The binder covers a largely helical surface of a PucR family transcriptional regulator from Clostridioides difficile. This surface mixes aromatic and aliphatic side chains with polar and charged ones, and takes in neighbouring loops and the C-terminal end of the sequence shown. The binder is a nanobody (VHH) that meets it with its three complementarity-determining regions (CDRs). All structures and binding effects described here are computed rather than measured.

Target sequence: LDSKADFDFRLQLCSDLLPHIIKDNAENKFLNLFDLIRYKTLDLINEDNILNKLIDFNKIKSIDEELLYTGIKFINNDLNITKTSTSMFLHRNTLVYRLEKINEILGFDLKNFENAMIFYLSVKSYFLYKKI

Starting nanobody: EVQLQASGGGLVQAGGSLRLSCAASGSIFNRYVVAWYRQSPGKERELVAKSWNQLTDYADSVKGRFTISNDAAKNTVDLQMNSLKPEDTAVYYCNAVRPSFVRPGSDGYNVWGQGTQVTVSS

Predicted starting complex, target first:
């Protein structure tokens, strides 16, 4: 298969997303290819009939939004307790308590990457819905 | 692309019930946040109910009395309104928004139906 066709496809994809990248480039944030992949992946998951039904969004809704935000910050800080507590200006014990409450409600451990991935997808989709 | 058409408004006595229906020209469940808004004279348009997937949310003033539902076979978004009060008098609008991380905000696909008048008499 010709590599020119692969290049043209990638170029067209970037063109389709470029106006939204500029609009999302808030204050000192530079979006890279991984950010584009992540955003497009989240959109595809939101549009999928099966995945949307498999995620228990009512359970997500039952969790306090501050706890959901804490879980997202934990993931954004590499599943690292110290880095997260510093970033959020929380005592370490407070952060650990919040993560344990999330784990208790959801029945899985956010320190596990595969669980954190599902949490991330579910909660980002829920927050997008709330914003509308 | 998607077009919405609302129906079912009318005059009803307090305590009565009314069902609004919003027909869509294309598939809206799963991909769209669907909603009903209302606007009383002199007030800003306010959210009444919204739904996406399994999720529903209601304004506090209608909780327990109104139910939003999707009918996939008919491709409609319905609002069942029970125990109606004079304060529910308003023009009701249906709305569909395609949520997107790539296109944040309302610059994505955002579609409104025509309003339908609901009047609740004492």
């Amino acid at each position: 298969l010709d590599s020119k066709a692969d290049f043209d496809f990638r170029l067209q994809l970037c063109s389709d997303l470029l106006p939204h990248i500029i609009k999302d480039n808030a204050e000192n944030k530079f979006l890279n290819l991984f950010d584009l992949i992540r955003y497009k992946t989240l959109d595809l998951i939101n549009e999928d009939n099966i995945l949307n039904k498999l995620i228990d969004f009512n359970k997500i809704k039952s969790i306090d939004e501050e706890l959901l935000y804490t879980g997202i910050k934990f993931i954004n800080n590499d599943l690292n307790i110290t880095k997260t507590s510093t970033s959020m200006f929380l005592h370490r014990n407070t952060l650990v308590y919040r993560l344990e409450k999330i784990n208790e409600i959801l029945g899985f451990d956010l320190k596990n990457f595969e669980n954190a991935m599902i949490f991330y997808l579910s909660v980002k989709s829920y927050f997008l819905y709330k914003k509308i | 692309e998607v077009q919405l058409q609302a129906s079912g408004g009318g005059l009803v006595q307090a305590g009565g019930s009314l069902r609004l229906s919003c027909a869509a020209s294309g598939s809206i469940f799963n991909r769209y946040v669907v909603a009903w808004y209302r606007q009383s004279p002199g007030k800003e348009r306010e959210l009444v109910a919204k739904s996406w997937n399994q999720l529903t949310d209601y304004a506090d003033s209608v909780k327990g009395r109104f139910t939003i539902s999707n009918d996939a076979a008919k491709n409609t978004v319905d609002l069942q309104m029970n125990s109606l009060k004079p304060e529910d008098t308003a023009v009701y609008y249906c709305n569909a928004v395609r949520p997107s991380f790539v296109r944040p905000g309302s610059d994505g696909y955002n579609v409104w139906g025509q309003g339908t008048q609901v009047t609740v008499s004492s």

Numbering is sequential along each chain and follows no antibody scheme. Each trial is compared with the parent, the best design up to that point.

## Trial 1: P104G

P104G, in CDR3, leaves predicted binding about the same. Pro104 rests against target Asp24, whereas the glycine backbone hydrogen-bonds to target Lys131. Nearby packing shifts, and binder Arg103 approaches the like-charged target Lys23. Gains and losses may cancel, and the parent is kept.

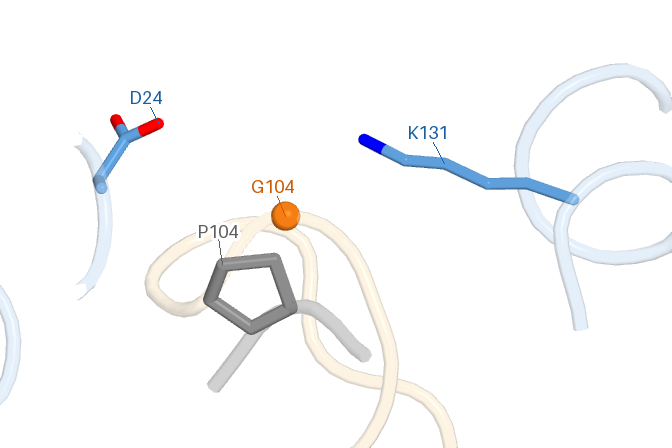
P104G with target Asp24 and Lys131, showing the old side chain in gray, the new one in orange and target residues in blue. Throughout, dashed lines are the polar contacts of just the one model drawn; the discussion ignores those that don't recur across predictions.

## Trial 2: R31H

R31H, in CDR1, ranks level with the parent. Arg31 only grazes target Glu47, while histidine packs against it and hydrogen-bonds to its backbone. The closer contact brings no evident advantage, and the substitution is not retained.

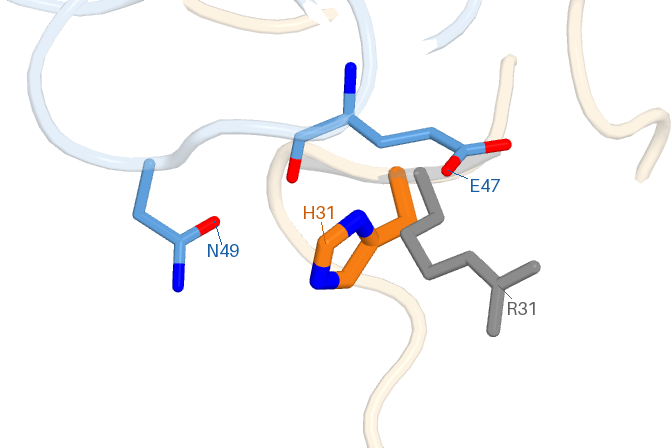
R31H beside target Glu47 and Asn49.

## Trial 3: K50Q

K50Q, in CDR2, is predicted to impair binding severely. Lys50 lies against target Tyr129 and hydrogen-bonds to the backbone of target Tyr129 and Lys130. These residues end a helix, where exposed carbonyls generally favor a positive charge. The shorter, neutral glutamine probably cannot fill that role, although the variant cannot be placed reliably on the target. Lys50 stays.

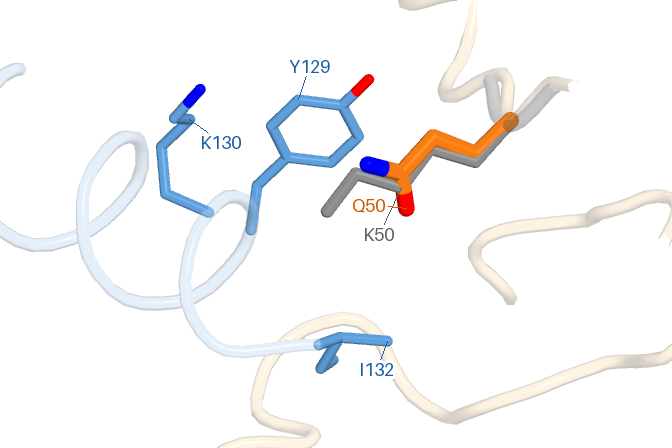
K50Q laid onto the parent's pose, with target Tyr129, Lys130 and Ile132.

## Trial 4: N30G/P99M

N30G/P99M, spanning CDR1 and CDR3, ranks far worse and is discarded. In the parent, Asn30 touches and hydrogen-bonds to target Asn49, while Pro99 sits against target Leu128 and Ile132. The variant has no dependable bound model. Glycine removes an amide side chain, and either substitution could loosen its loop, but their effects cannot be separated here.

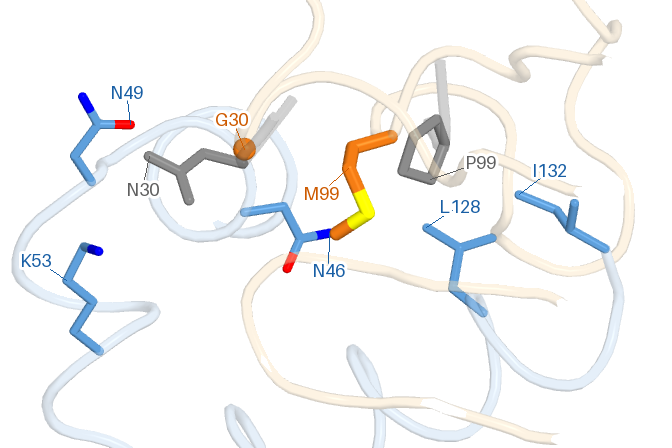
N30G/P99M laid onto the parent's pose, with target Asn46, Asn49, Leu128 and Ile132.

## Trial 5: N53R

N53R, in CDR2, is expected neither to help nor to hurt. Asn53 contacts target Asn52 and Phe57 and hydrogen-bonds to the backbone of the former. Arginine gives up target Phe57 but bonds to target Asn52 and the Asn46 backbone, while neighbouring contacts adjust. The exchange appears even, and the parent stands.

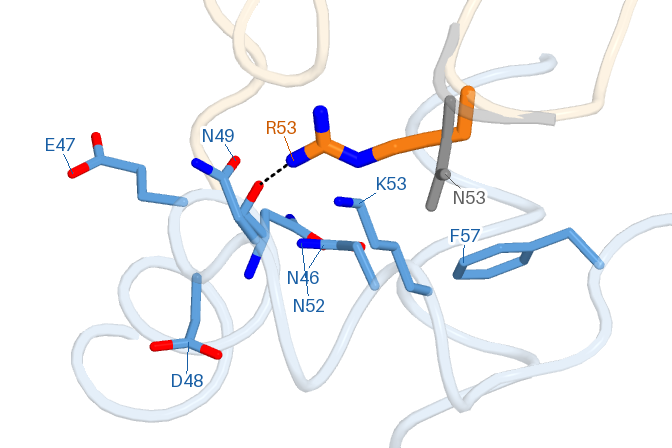
N53R with target residues including Asn46, Asn52 and Phe57.

## Trial 6: G105P

G105P, in CDR3, is predicted to improve binding and is carried forward. Gly105 has no consistent target contact, and proline merely brushes target Ile22. Binder Asn53 also loses its hydrogen bond to the target Asn52 backbone. The contacts do not explain the gain, but proline may restrain the loop in a shape suited to binding.

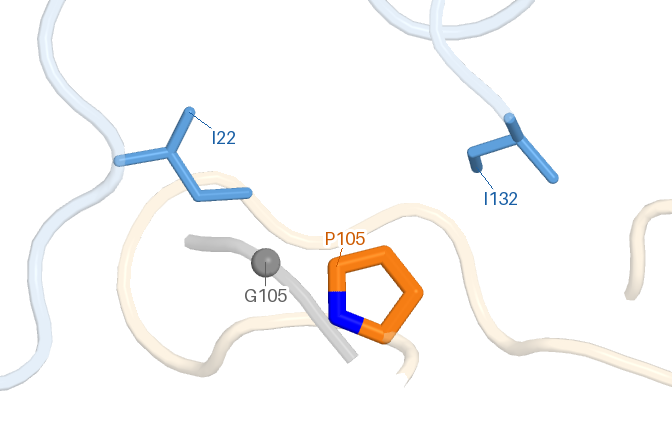
G105P with target Ile22 and Ile132, the old binder laid onto the new pose.

## Trial 7: P104R

P104R, in CDR3, ranks better and gives the new parent. Pro104 at this stage contacts target His20, whereas arginine lies along both His20 and Leu17. Among other shifts, binder Asn53 regains its hydrogen bond, and binder Pro99 leaves target Leu128 while its backbone bonds to target Asn46. Arginine forms no modelled salt bridge, so its length may matter more than its charge, consistent with glycine bringing no gain earlier.

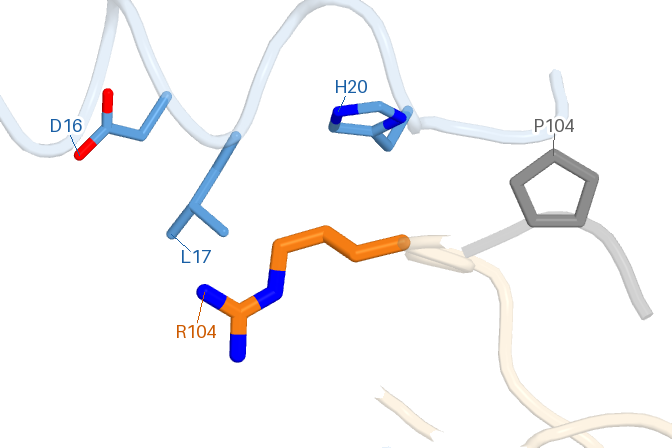
P104R with target Asp16, Leu17 and His20, the old binder laid onto the new pose.

## Trial 8: R31S

With R31S, in CDR1, the nanobody is predicted to bind far worse. Arg31 makes only glancing contact with target Glu47, yet the variant's placement becomes uncertain, which that contact hardly explains. Since histidine is tolerated in an earlier parent, a larger side chain may support the shape of CDR1. Arg31 is kept.

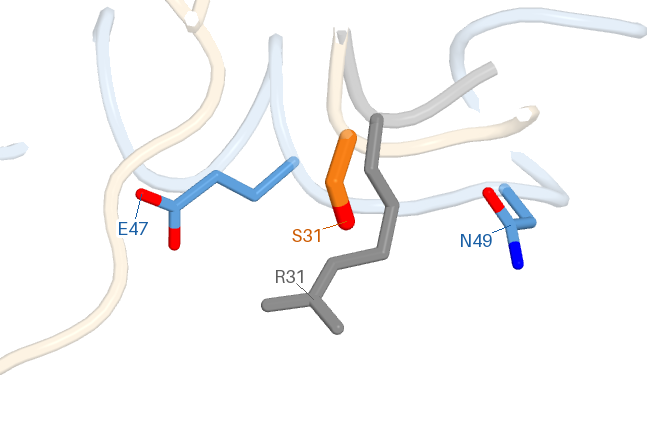
R31S laid onto the parent's pose, with target Glu47 and Asn49.

## Trial 9: V97G

V97G, at the base of CDR3, is expected to hurt binding greatly. Valine packs against target Ile132, and glycine holds no lasting target contact. Other contacts shift too, with losses at binder Trp52 and Gln54. Valine probably both covers a hydrophobic spot and steadies the loop, and it remains in place.

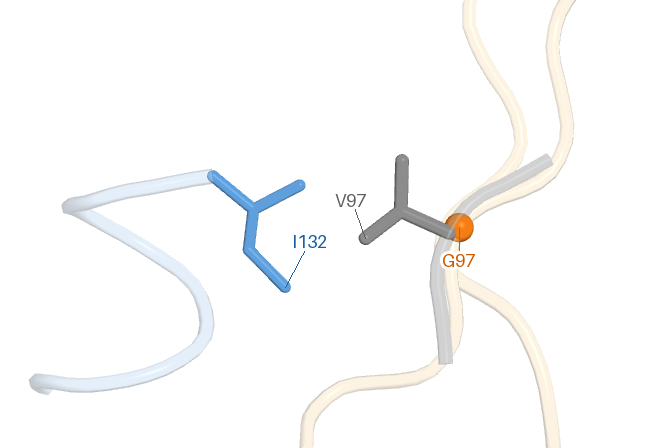
V97G beside target Ile132.

## Trial 10: P99M/V102I

P99M/V102I, both in CDR3, is predicted to improve binding, and the pair is adopted. Met99 keeps the backbone hydrogen bond to target Asn46 and adds packing against target Asn46, Ser125, Leu128 and Tyr129. Ile102 retains valine's contacts with target Leu17, Lys40 and Asp43, but trades His20 for Tyr39.

The larger hydrophobic side chains plausibly fill this surface more completely, though neither can be credited alone. Methionine's acceptance here casts suspicion on N30G in trial 4, with the caveat that the parents differ.

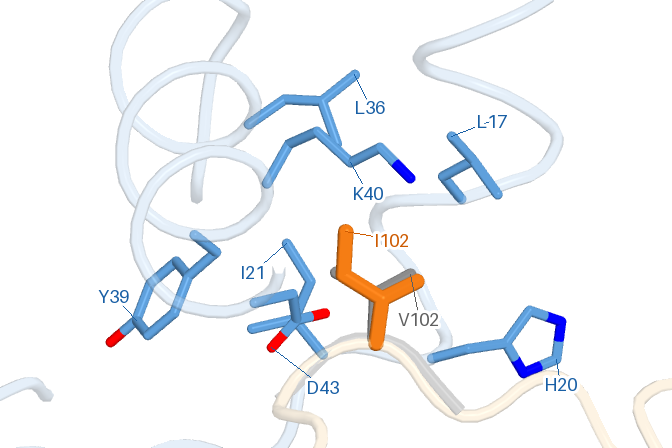
V102I with target residues including Leu17, His20, Tyr39, Lys40 and Asp43.

## Trial 11: R98L/P105K

R98L/P105K, also in CDR3, ranks far worse and is dropped. In the parent, Arg98 forms a salt bridge with target Glu47, and Pro105 lightly touches target His20. Leucine cannot pair with the acid, and lysine removes the proline favored in trial 6. Either loss could be responsible, and the variant yields no trustworthy pose to examine.

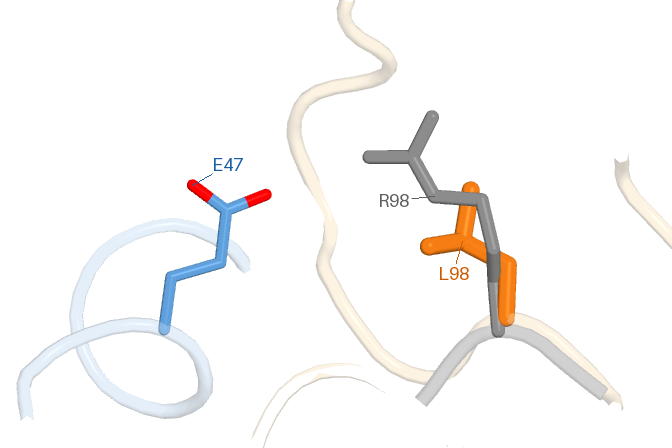
R98L laid onto the parent's pose, with target Glu47.

## Trial 12: S51D/F101L

S51D/F101L, in CDR2 and CDR3, is predicted to impair binding. Binder position 51 scarcely reaches target Tyr129 with either residue. Leu101 preserves phenylalanine's backbone hydrogen bonds and its packing against target Tyr39, Leu42 and Leu128, but loses target Lys124. Binder Gln54 also loses a bond to the target Asn58 backbone. The smaller side chain, the added negative charge or both may be the cause, and the parent is unchanged.

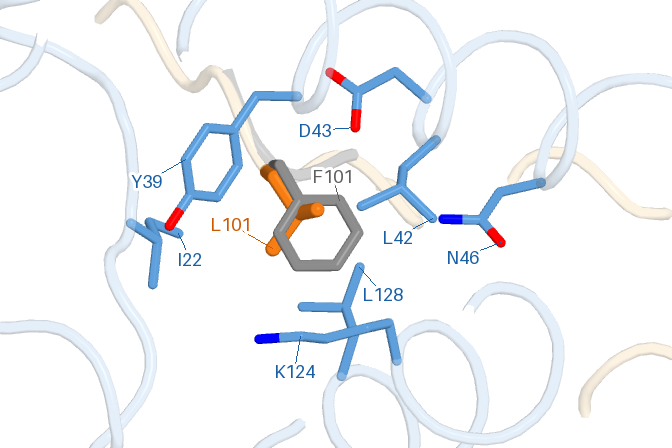
F101L with target residues including Tyr39, Leu42, Lys124 and Leu128.

## Trial 13: W52Y/D57E

W52Y/D57E, both in CDR2, ranks far worse and is set aside. Trp52 packs against target Phe57 and Tyr129, while binder Asp57 forms a salt bridge with target Lys61 and a hydrogen bond to target Tyr129. Neither replacement maintains contact with the target. Both substitutions are chemically conservative, which suggests that at least one position depends on exact size and reach.

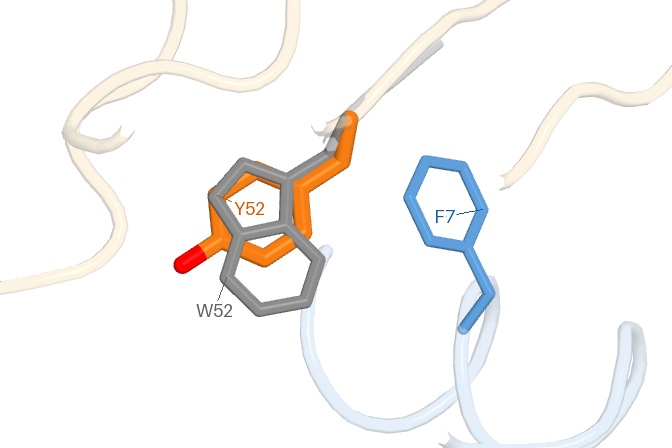
W52Y with target Phe7, the old binder laid onto the new pose.

## Trial 14: N30I/I102F

The N30I/I102F variant, altered in CDR1 and CDR3, is predicted to bind far worse and is not kept. In the parent, Asn30 hydrogen-bonds to target Asn49 and touches Asn52, and Ile102 fits against target Leu17, Tyr39 and Lys40. Isoleucine lacks asparagine's polar group, and phenylalanine may be too bulky for its site. With the variant's binding mode unresolved, both explanations remain tentative.

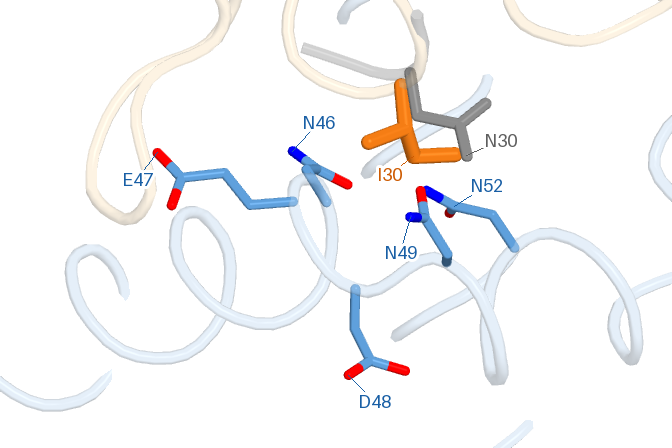
N30I laid onto the parent's pose, with target residues including Asn49 and Asn52.

## Trial 15: V33I/L55T

V33I/L55T, in CDR1 and CDR2, is expected to hurt binding, so the parent stays. Ile33 meets target Tyr129 and Ile132 as valine does. Leu55 spans target Phe57, Lys61, Tyr126 and Tyr129, of which threonine retains only Tyr129. Binder Lys50 and Gln54 also lose hydrogen bonds to the target backbone. Reduced hydrophobic cover by threonine is a plausible cause, although V33I may contribute.

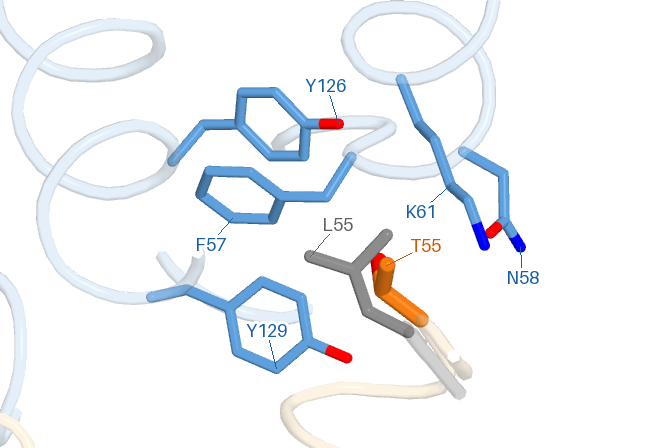
L55T with target Phe57, Asn58, Lys61, Tyr126 and Tyr129.

## Trial 16: L55I

L55I, in CDR2, ranks about the same and is not adopted. Isoleucine keeps all of leucine's partners and adds target Asn58. Binder Arg31 gains a salt bridge with target Glu47, while binder Gln54 loses contacts. This aromatic patch appears to accept either aliphatic side chain.

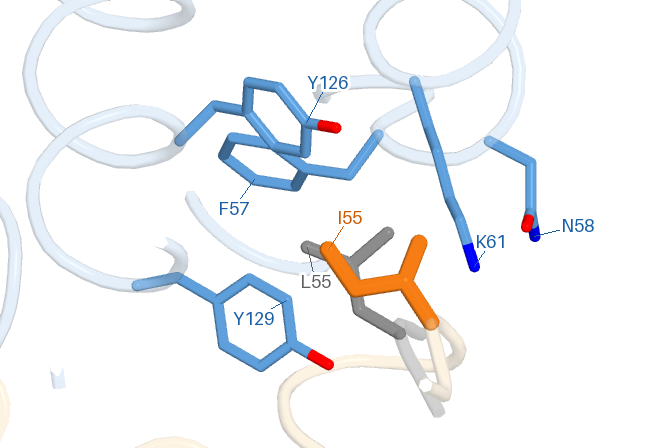
L55I with target Phe57, Asn58, Lys61, Tyr126 and Tyr129.

## The resulting design

The best design is that of trial 10, which carries P99M/V102I/P104R/G105P, all in CDR3. It ranks far better than the starting nanobody, and its interface is predicted with confidence.

Final nanobody: EVQLQASGGGLVQAGGSLRLSCAASGSIFNRYVVAWYRQSPGKERELVAKSWNQLTDYADSVKGRFTISNDAAKNTVDLQMNSLKPEDTAVYYCNAVRMSFIRRPSDGYNVWGQGTQVTVSS

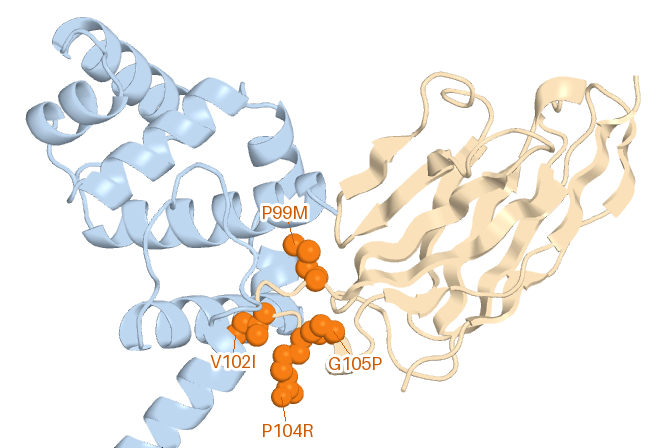
The whole final complex, with the target in pale blue, the binder in pale orange and side chains that differ from the start as orange spheres.

The predictions favor hydrophobic cover of target Phe57, Tyr129 and Ile132, supplied by binder Val33, Trp52, Val97 and leucine or isoleucine at position 55. Polar partners border this patch: binder Lys50 at the target's helix end, Asp57 at target Lys61, Arg98 at target Glu47 and Asn30 at target Asn49. Of these polar residues, only Lys50 is tested alone.

In CDR3, they favor the combination of Met99, Phe101 and Ile102 against the surface around target Tyr39 and Leu128, with backbone hydrogen bonds to target Asp43 and Asn46. A long arginine at binder position 104 and a proline at 105 each bring a predicted gain.

They argue against glutamine at binder position 50, glycine at 97 and serine at 31. Less certainly, because the evidence comes from paired substitutions, they disfavor replacing Asn30, Trp52, Asp57 or Arg98, shrinking positions 55 or 101, or placing phenylalanine at 102.